# A minibinder for a DUF2170 family protein from Corallincola

The target sequence: MSWTTQTLLDAMYELDAITSGEVTVSLVGDCLAATMHEQGDLPVVISISEDQMLMESVLFPVAVVKDKVALNDEFLRNHKYLPLSTVAIETINGEDHYVLFGALSATSTIENVMLELTSLADNVLTVAEACEDQIARHPAAE

The starting design, a 64-residue minibinder: MESWYSEPRVSLDEDFALVLSVEVVSDDDEIRQYITFTILEIDEDGNEEVLEEYSSSRILRNLN

Predicted structure:
Amino acid sequence: MSWTTQTLLDAMYELDAITSGEVTVSLVGDCLAATMHEQGDLPVVISISEDQMLMESVLFPVAVVKDKVALNDEFLRNHKYLPLSTVAIETINGEDHYVLFGALSATSTIENVMLELTSLADNVLTVAEACEDQIARHPAAE
Amino acid sequence: MESWYSEPRVSLDEDFALVLSVEVVSDDDEIRQYITFTILEIDEDGNEEVLEEYSSSRILRNLN
């Protein structure tokens, strides 16, 4: 009943979104890597552990944010308006990064898997656009 | 060893762009994700210069 990354990959290869080239999916070890061509080649990593399927996309490092306290407050107040996605901070090799992720049951239907994947990719674009003013782009010495 | 790569690019405005490079690599011991985030400044002629670059990696799965 539960997906493995191999059985999920096999099922995804039958979908119009993959056969048409709107989404490219590859197996890398026991993770799936998806490229969302309709969302600017956005990378999404899909992993399955026990009962959970996790889809994740990295947004940007916390270090590039002008005011992380304000941005964190804004994310906590507003992320529920991103359908099927959650914002989090993840420490990666000692550096904090904002990530967007979706968590599903490993028994989710293929339709729900694709809905989550598409929703996550669309939400990443929405968040990136909404956060443009928070990204520091002035030379530090200025 | 298996690998996957994607490098989306987003313009912030006329003068700046963001590049996110993501690579996922699997070998016998682990599946590792490499992430590079780059801020580019674009001059009037379209030339690009790196203002900031952040590189990191993490283990997604231990295979041992």
């Amino acid at each position: 009943m539960s997906w493995t990354t191999q059985t999920l990959l096999d099922a995804m290869y039958e979908l119009d979104a993959i056969t048409s080239g709107e989404v490219t999916v590859s197996l890398v070890g026991d993770c799936l890597a998806a490229t969302m061509h309709e969302q600017g080649d956005l990378p999404v990593v899909i992993s399955i552990s026990e009962d959970q399927m996790l889809m994740e996309s990295v947004l940007f490092p916390v270090a590039v944010v002008k005011d992380k306290v304000a941005l964190n407050d804004e994310f906590l107040r507003n992320h529920k308006y991103l359908p099927l996605s959650t914002v989090a901070i993840e420490t990666i090799n000692g550096e904090d990064h904002y990530v967007l992720f979706g968590a599903l049951s490993a028994t989710s239907t293929i339709e729900n898997v694709m809905l989550e994947l598409t929703s996550l990719a669309d939400n990443v674009l929405t968040v990136a656009e909404a956060c443009e003013d928070q990204i520091a782009r002035h030379p530090a010495a200025e | 060893m298996e690998s996957w790569y994607s490098e989306p690019r987003v313009s912030l405005d006329e003068d700046f762009a963001l590049v996110l490079s993501v690579e996922v690599v699997s070998d016998d011991d682990e599946i590792r994700q490499y992430i590079t985030f780059t801020i580019l400044e674009i001059d009037e002629d379209g030339n690009e210069e790196v203002l900031e670059e952040y590189s990191s990696s993490r283990i997604l799965r231990n295979l041992n």

The binder lays four strands across a broad site. Much of this target surface is hydrophobic, including V28, P43, V58, F60 and P61 on strands and V64 on a helix. Among the charged target residues are the acidic D30, E56, E90 and E132, and the basic R137 in a loop near the C-terminus.

Every structure and every effect on binding described here comes from a computer model, and none is measured. Each mutant is built on the working design, meaning the best one so far, and is compared with it.

## Strands 2 and 3

What does L20T, on binder strand 2, do to the starting design?

The mutant ranks worse, and the swap is dropped. L20 only grazes target P43 and V58, and with threonine the model cannot place the binder with confidence, so there are no new contacts to compare. A smaller, polar side chain may suit this hydrophobic spot poorly, or leucine may support the binder's own fold.

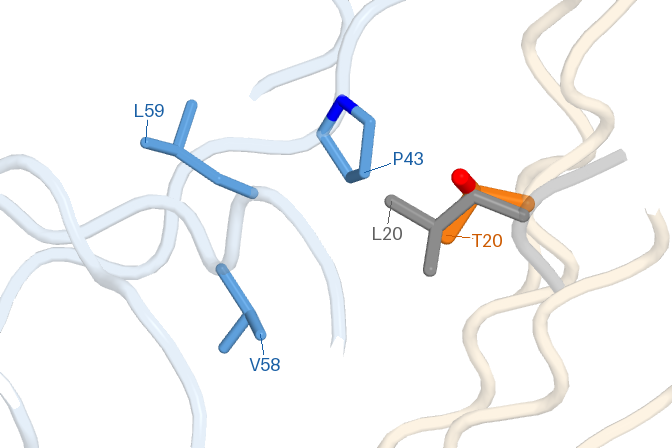
L20T beside target P43, V58 and L59, with the old side chain in gray, the new one in orange and target residues in blue. Only one of the repeated predictions is pictured each time, with dashes for its possible hydrogen bonds; only those that persist from model to model count as bonds in the text.

How does the design respond to I31V on strand 3?

Predicted affinity increases greatly, and this mutant becomes the working design. Binder I31 lies against target G29, D30 and C31. Valine, shorter by one carbon, keeps G29 and C31 but trades D30 for the hydrophobic V28. Elsewhere, binder W4 leaves target V28 and settles against A34 and T35, while binder L18 reaches target I135. The smaller branched side chain probably fits this turn of the target better and lets the rest of the binder reseat.

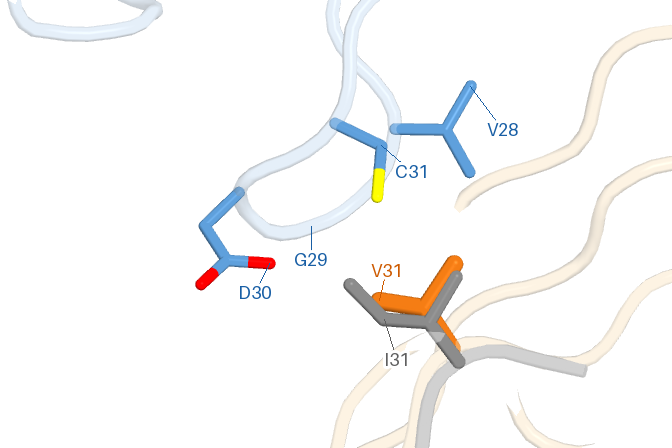
I31V with target V28, G29, D30 and C31.

## The middle of strand 1

With V31 in place, what follows from P8F?

This swap is expected to enhance affinity, and it is carried forward. Proline touches target P43, whereas phenylalanine extends to target G40, L42 and L125. The ring offers the two leucines a broad nonpolar surface, which plausibly outweighs the loss of the P43 contact and of a distant one between binder Y54 and target A63. Removing proline also restores a backbone NH, generally favorable in a strand.

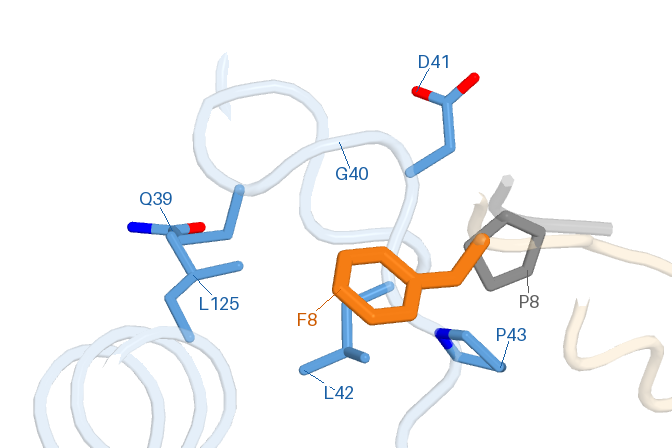
P8F with target Q39, G40, D41, L42, P43 and L125.

Next door, what is the effect of reversing a charge with E7R?

Predicted affinity is about the same, so the working design keeps E7. Arginine might seem a natural partner for target D41, but like glutamate it only brushes G40 and D41, and no salt bridge forms. Binder L20 gains a contact with target P43, without evident benefit. Position 7 seems too peripheral for its charge to count.

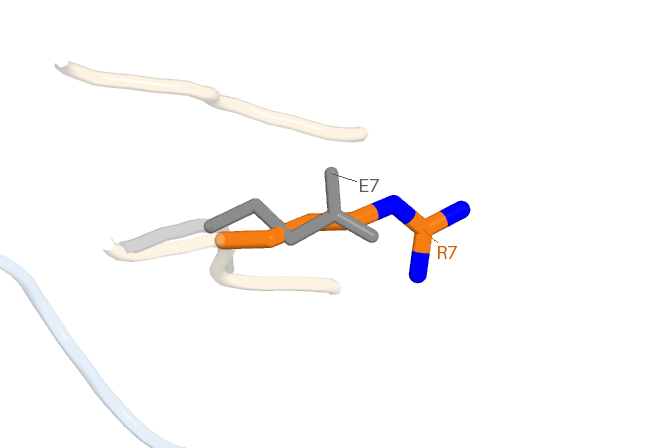
E7R, with no target residue near enough to be drawn.

## Strand 4 and its partners on strand 1

How do E7Q and R61Y fare together?

The double mutant ranks worse and is set aside. Binder Q7 stays as marginal as the glutamate it replaces. Binder R61, however, forms a salt bridge with target D30 and hydrogen bonds to target S49 and the backbone of I48. Tyrosine retains only nonpolar contact with D30, and binder W4 also stops resting on target T35. Position 61 is the likelier cause, although this pair cannot separate the swaps.

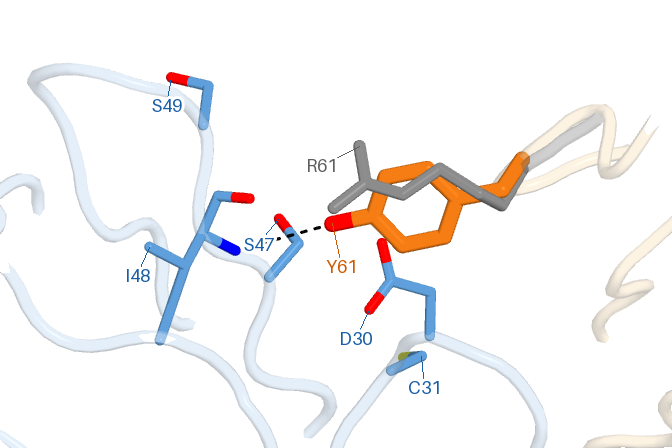
R61Y with target D30, C31, S47, I48 and S49.

What happens with R58M, on strand 4?

Predicted affinity decreases sharply, and R58 stays. This arginine forms salt bridges with target E56 and E90 while lying against I92. Methionine is long enough to touch E90 and I92, but has no charge to offer the carboxylates. New contacts elsewhere, including a hydrogen bond from binder S56 to the backbone of target I92, do not compensate. The acidic pair appears to need a positive partner.

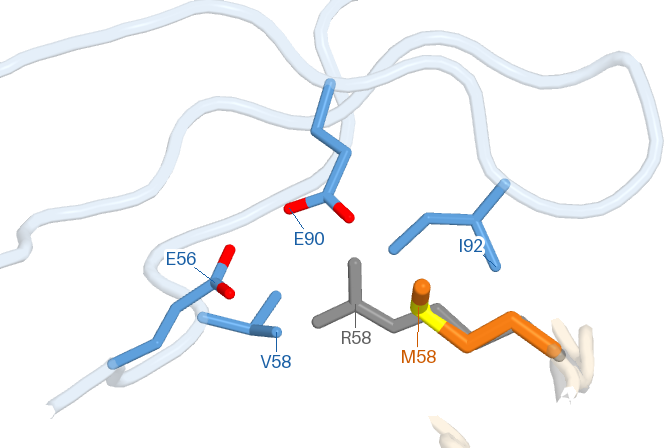
R58M with target E56, V58, E90 and I92.

And R61F, made on its own?

It is expected to reduce affinity and is not kept. Like tyrosine, phenylalanine leans on target D30 while giving up the salt bridge and the hydrogen bonds to I48 and S49. Binder W4 again loses its packing against target T35. Since position 7 is untouched here, an aromatic ring at 61 is enough to lower the ranking, perhaps because it covers D30 without bonding to it.

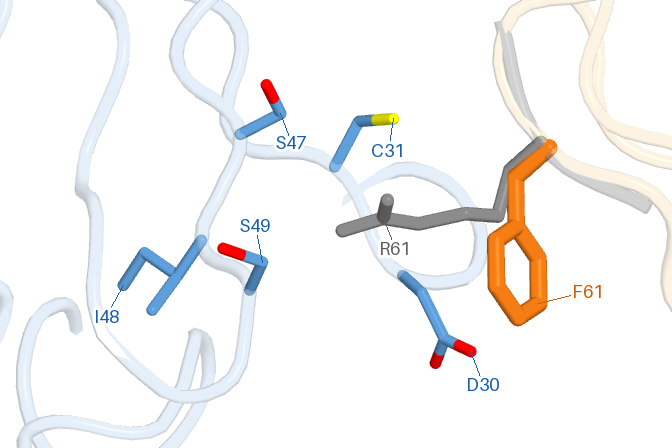
R61F with target D30, C31, S47, I48 and S49.

What comes of combining W4F, on strand 1, with R61S?

The pair ranks better, and both swaps enter the working design. Binder F4 keeps tryptophan's contacts with target A33, A34 and P43, but loses T35, including the hydrogen bond that requires the indole NH. Binder S6 now touches and hydrogen bonds to T35 instead, and binder F8 reaches target V124. At position 61, serine gives up arginine's wider network yet hydrogen bonds to target D30.

Neither swap is tested alone, so neither can claim the gain. Still, the salt bridge at 61 is dispensable in this combination. What arginine and serine share, and both aromatic variants lack, is a polar bond to D30.

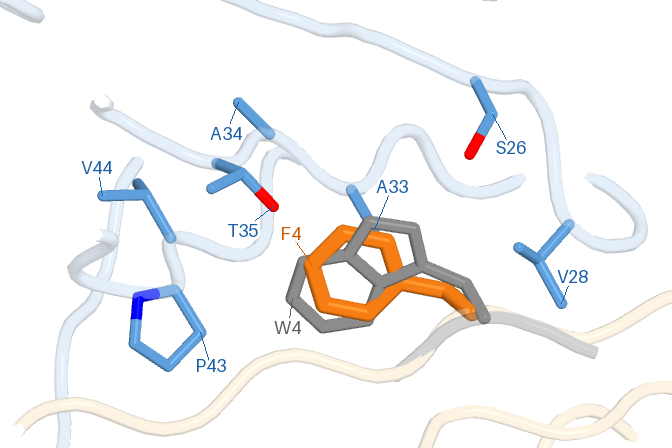
W4F with target S26, V28, A33, A34, T35, P43 and V44.

## Along strands 1, 3 and 4

Where does the design stand after L12F on strand 1 and L51I on strand 4?

The ranking hardly moves, and neither swap is adopted. Binder L12 sits against target E132, I135 and R137; phenylalanine keeps the first two and exchanges R137 for A136. Binder L51 also touches R137, whereas isoleucine finds no steady partner. Binder Y54 regains target A63, and binder V10 loses target A128. This edge seems to tolerate rearranged packing, though opposing effects of the two swaps could be cancelling.

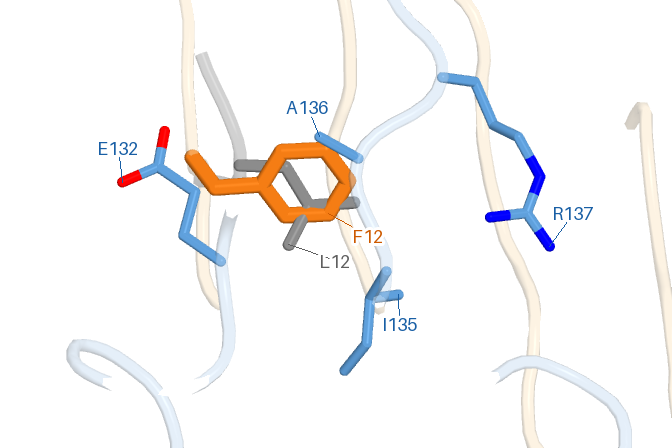
L12F with target E132, I135, A136 and R137.

What is the outcome of Q33Y, on strand 3?

Predicted affinity falls steeply, and glutamine is retained. Locally the swap looks attractive: Q33 scarcely reaches target V45, while tyrosine rests on both V45 and V58. But binder V31 loses target C31, and binder S61 and L63 both let go of target D30. The bulky ring probably props this part of the binder away from the target, a cost that a new contact between binder S6 and target P43 does not repay.

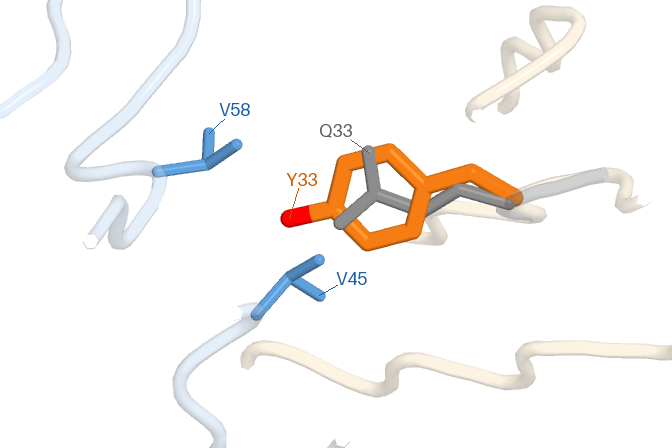
Q33Y with target V45 and V58.

How does S6H, on strand 1, compare with the working design?

It ranks worse, so S6 remains. Histidine preserves both the packing and the hydrogen bond with target T35, but loses serine's hydrogen bond to the backbone of target D41. The small hydroxyl side chain appears to link these parts of the target in a way that the larger ring cannot.

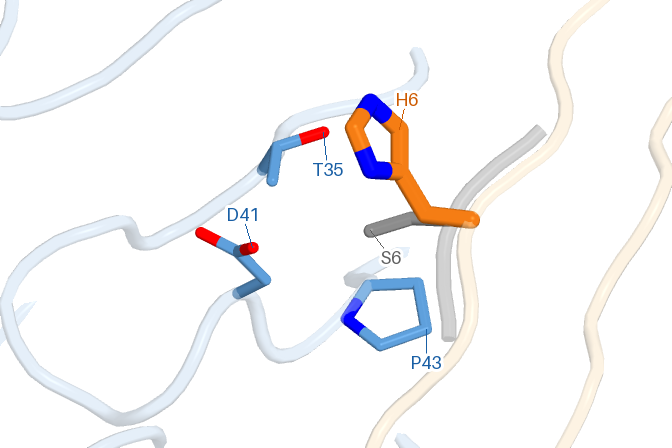
S6H with target T35, D41 and P43.

## Beside target E132 and R137

What does lengthening an acidic side chain with D13E do?

No clear change in affinity is predicted, and D13 is kept. Aspartate forms a salt bridge with target R137. Glutamate loses it and sits near the like charge of target E132, though a backbone hydrogen bond to E132 appears. Binder L12 also loses target I135 and R137, binder V10 loses target A128, and binder S6 gains target P43. The contacts do not readily explain why so much loss costs so little.

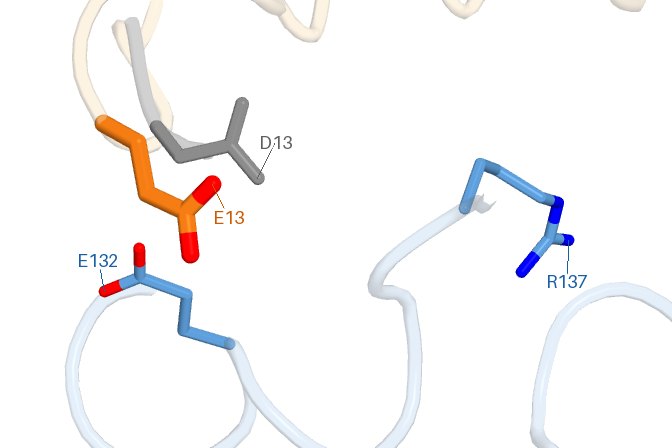
D13E with target E132 and R137.

And shortening its neighbor with L12V?

This mutant ranks about level with the working design, which keeps L12. Valine touches only target E132, no longer reaching I135 or R137. Binder V10 loses target A128, and the salt bridge from binder D13 disappears. However, R137 finds new binder partners, lying against I39 and pairing with E52. Such interchangeable contacts may explain why this edge accepts both larger and smaller side chains at position 12.

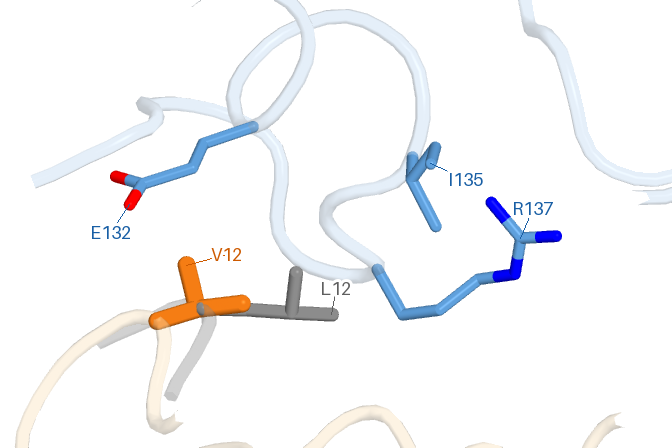
L12V with target E132, I135 and R137.

## The face of strands 3 and 4

What happens when F37I replaces an aromatic ring on strand 3?

Predicted affinity is essentially unchanged, and the swap is not taken up. Isoleucine covers target F60 and P61 just as phenylalanine does, and binder S6 picks up target P43. This patch seems to need hydrophobic cover, with no particular preference for a ring.

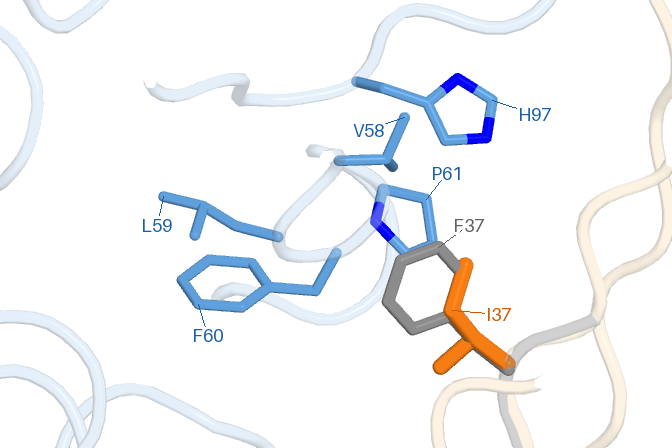
F37I with target V58, L59, F60, P61 and H97.

What about removing a hydroxyl with Y54F, on strand 4?

The two designs rank about equally, so Y54 stays. Either ring rests on target P61 and V64, and no contact changes elsewhere. The nonpolar ring presumably does the work, with little help from the hydroxyl.

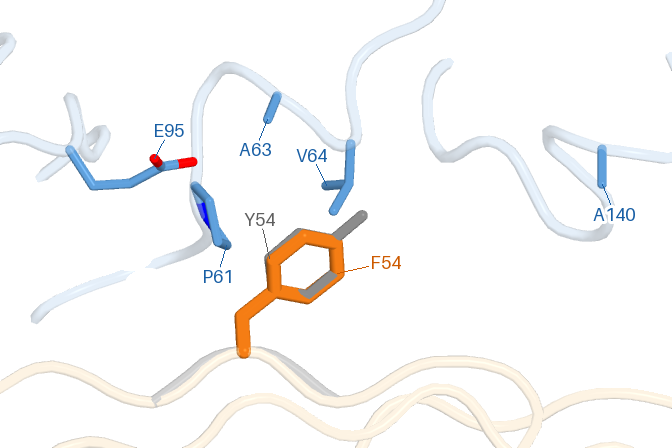
Y54F with target P61, A63, V64, E95 and A140.

How does L60E, farther along strand 4, affect the design?

It is expected to reduce affinity and is discarded. Leucine lies against target C31 and V45, while glutamate keeps only C31. As with Q33Y, binder V31 loses target C31, and binder S61 and L63 lose target D30. A new hydrogen bond from binder N64 to target Q52 does not make up for this. A carboxylate is probably ill suited to a nonpolar patch so near the acidic D30.

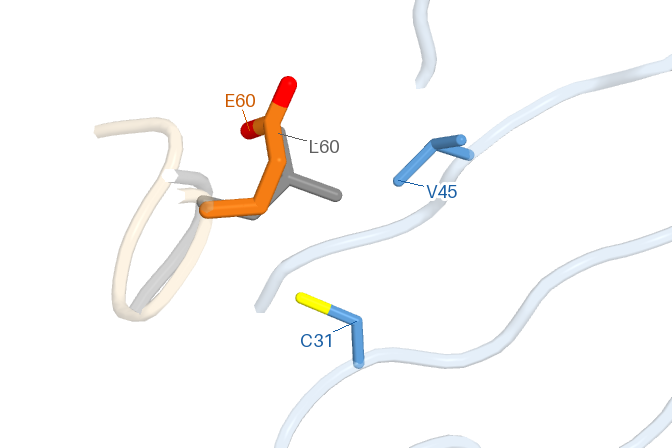
L60E with target C31 and V45.

## The whole interface

The best design overall carries W4F, P8F, I31V and R61S. It ranks far better than the start, and its interface is predicted with confidence.

Its sequence: MESFYSEFRVSLDEDFALVLSVEVVSDDDEVRQYITFTILEIDEDGNEEVLEEYSSSRILSNLN

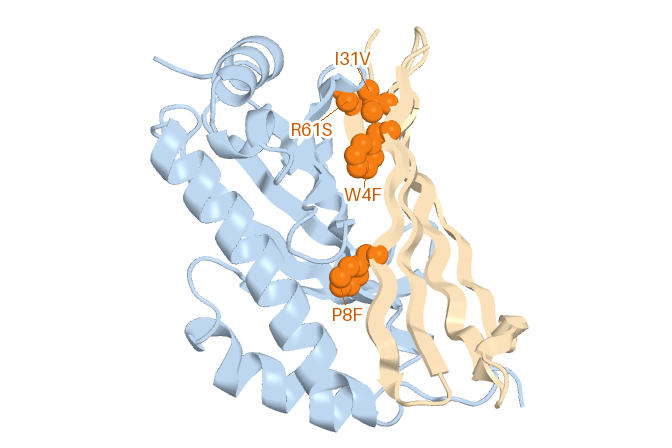
The whole final complex, with the target in pale blue, the binder in pale orange and the side chains that differ from the start as orange spheres.

The predictions favor hydrophobic side chains sized to their sites. These include a compact valine at binder position 31 against target V28, G29 and C31, a phenylalanine at 8 against target L42, V124 and L125, and a leucine at 60 over target C31 and V45. Binder F4 covers target A33, A34 and P43, though its gain is seen only together with S61.

They also favor particular polar partners: arginine at binder position 58 for target E56 and E90, serine at 6 for target T35 and the D41 backbone, and a hydrogen bond donor at 61 that reaches target D30. Binder positions 37 and 54 cover the patch around target P61 with either of the hydrophobic residues tried at each, while 7, 12 and 13 tolerate varied side chains without a predicted gain.

The changes to avoid, by these predictions, are removing the positive charge at binder position 58, placing a bulky ring at 6, 33 or 61, and replacing leucine with threonine at 20 or glutamate at 60. Above all, a new local contact does not appear to be worth loosening the binder's hold on target D30 and C31.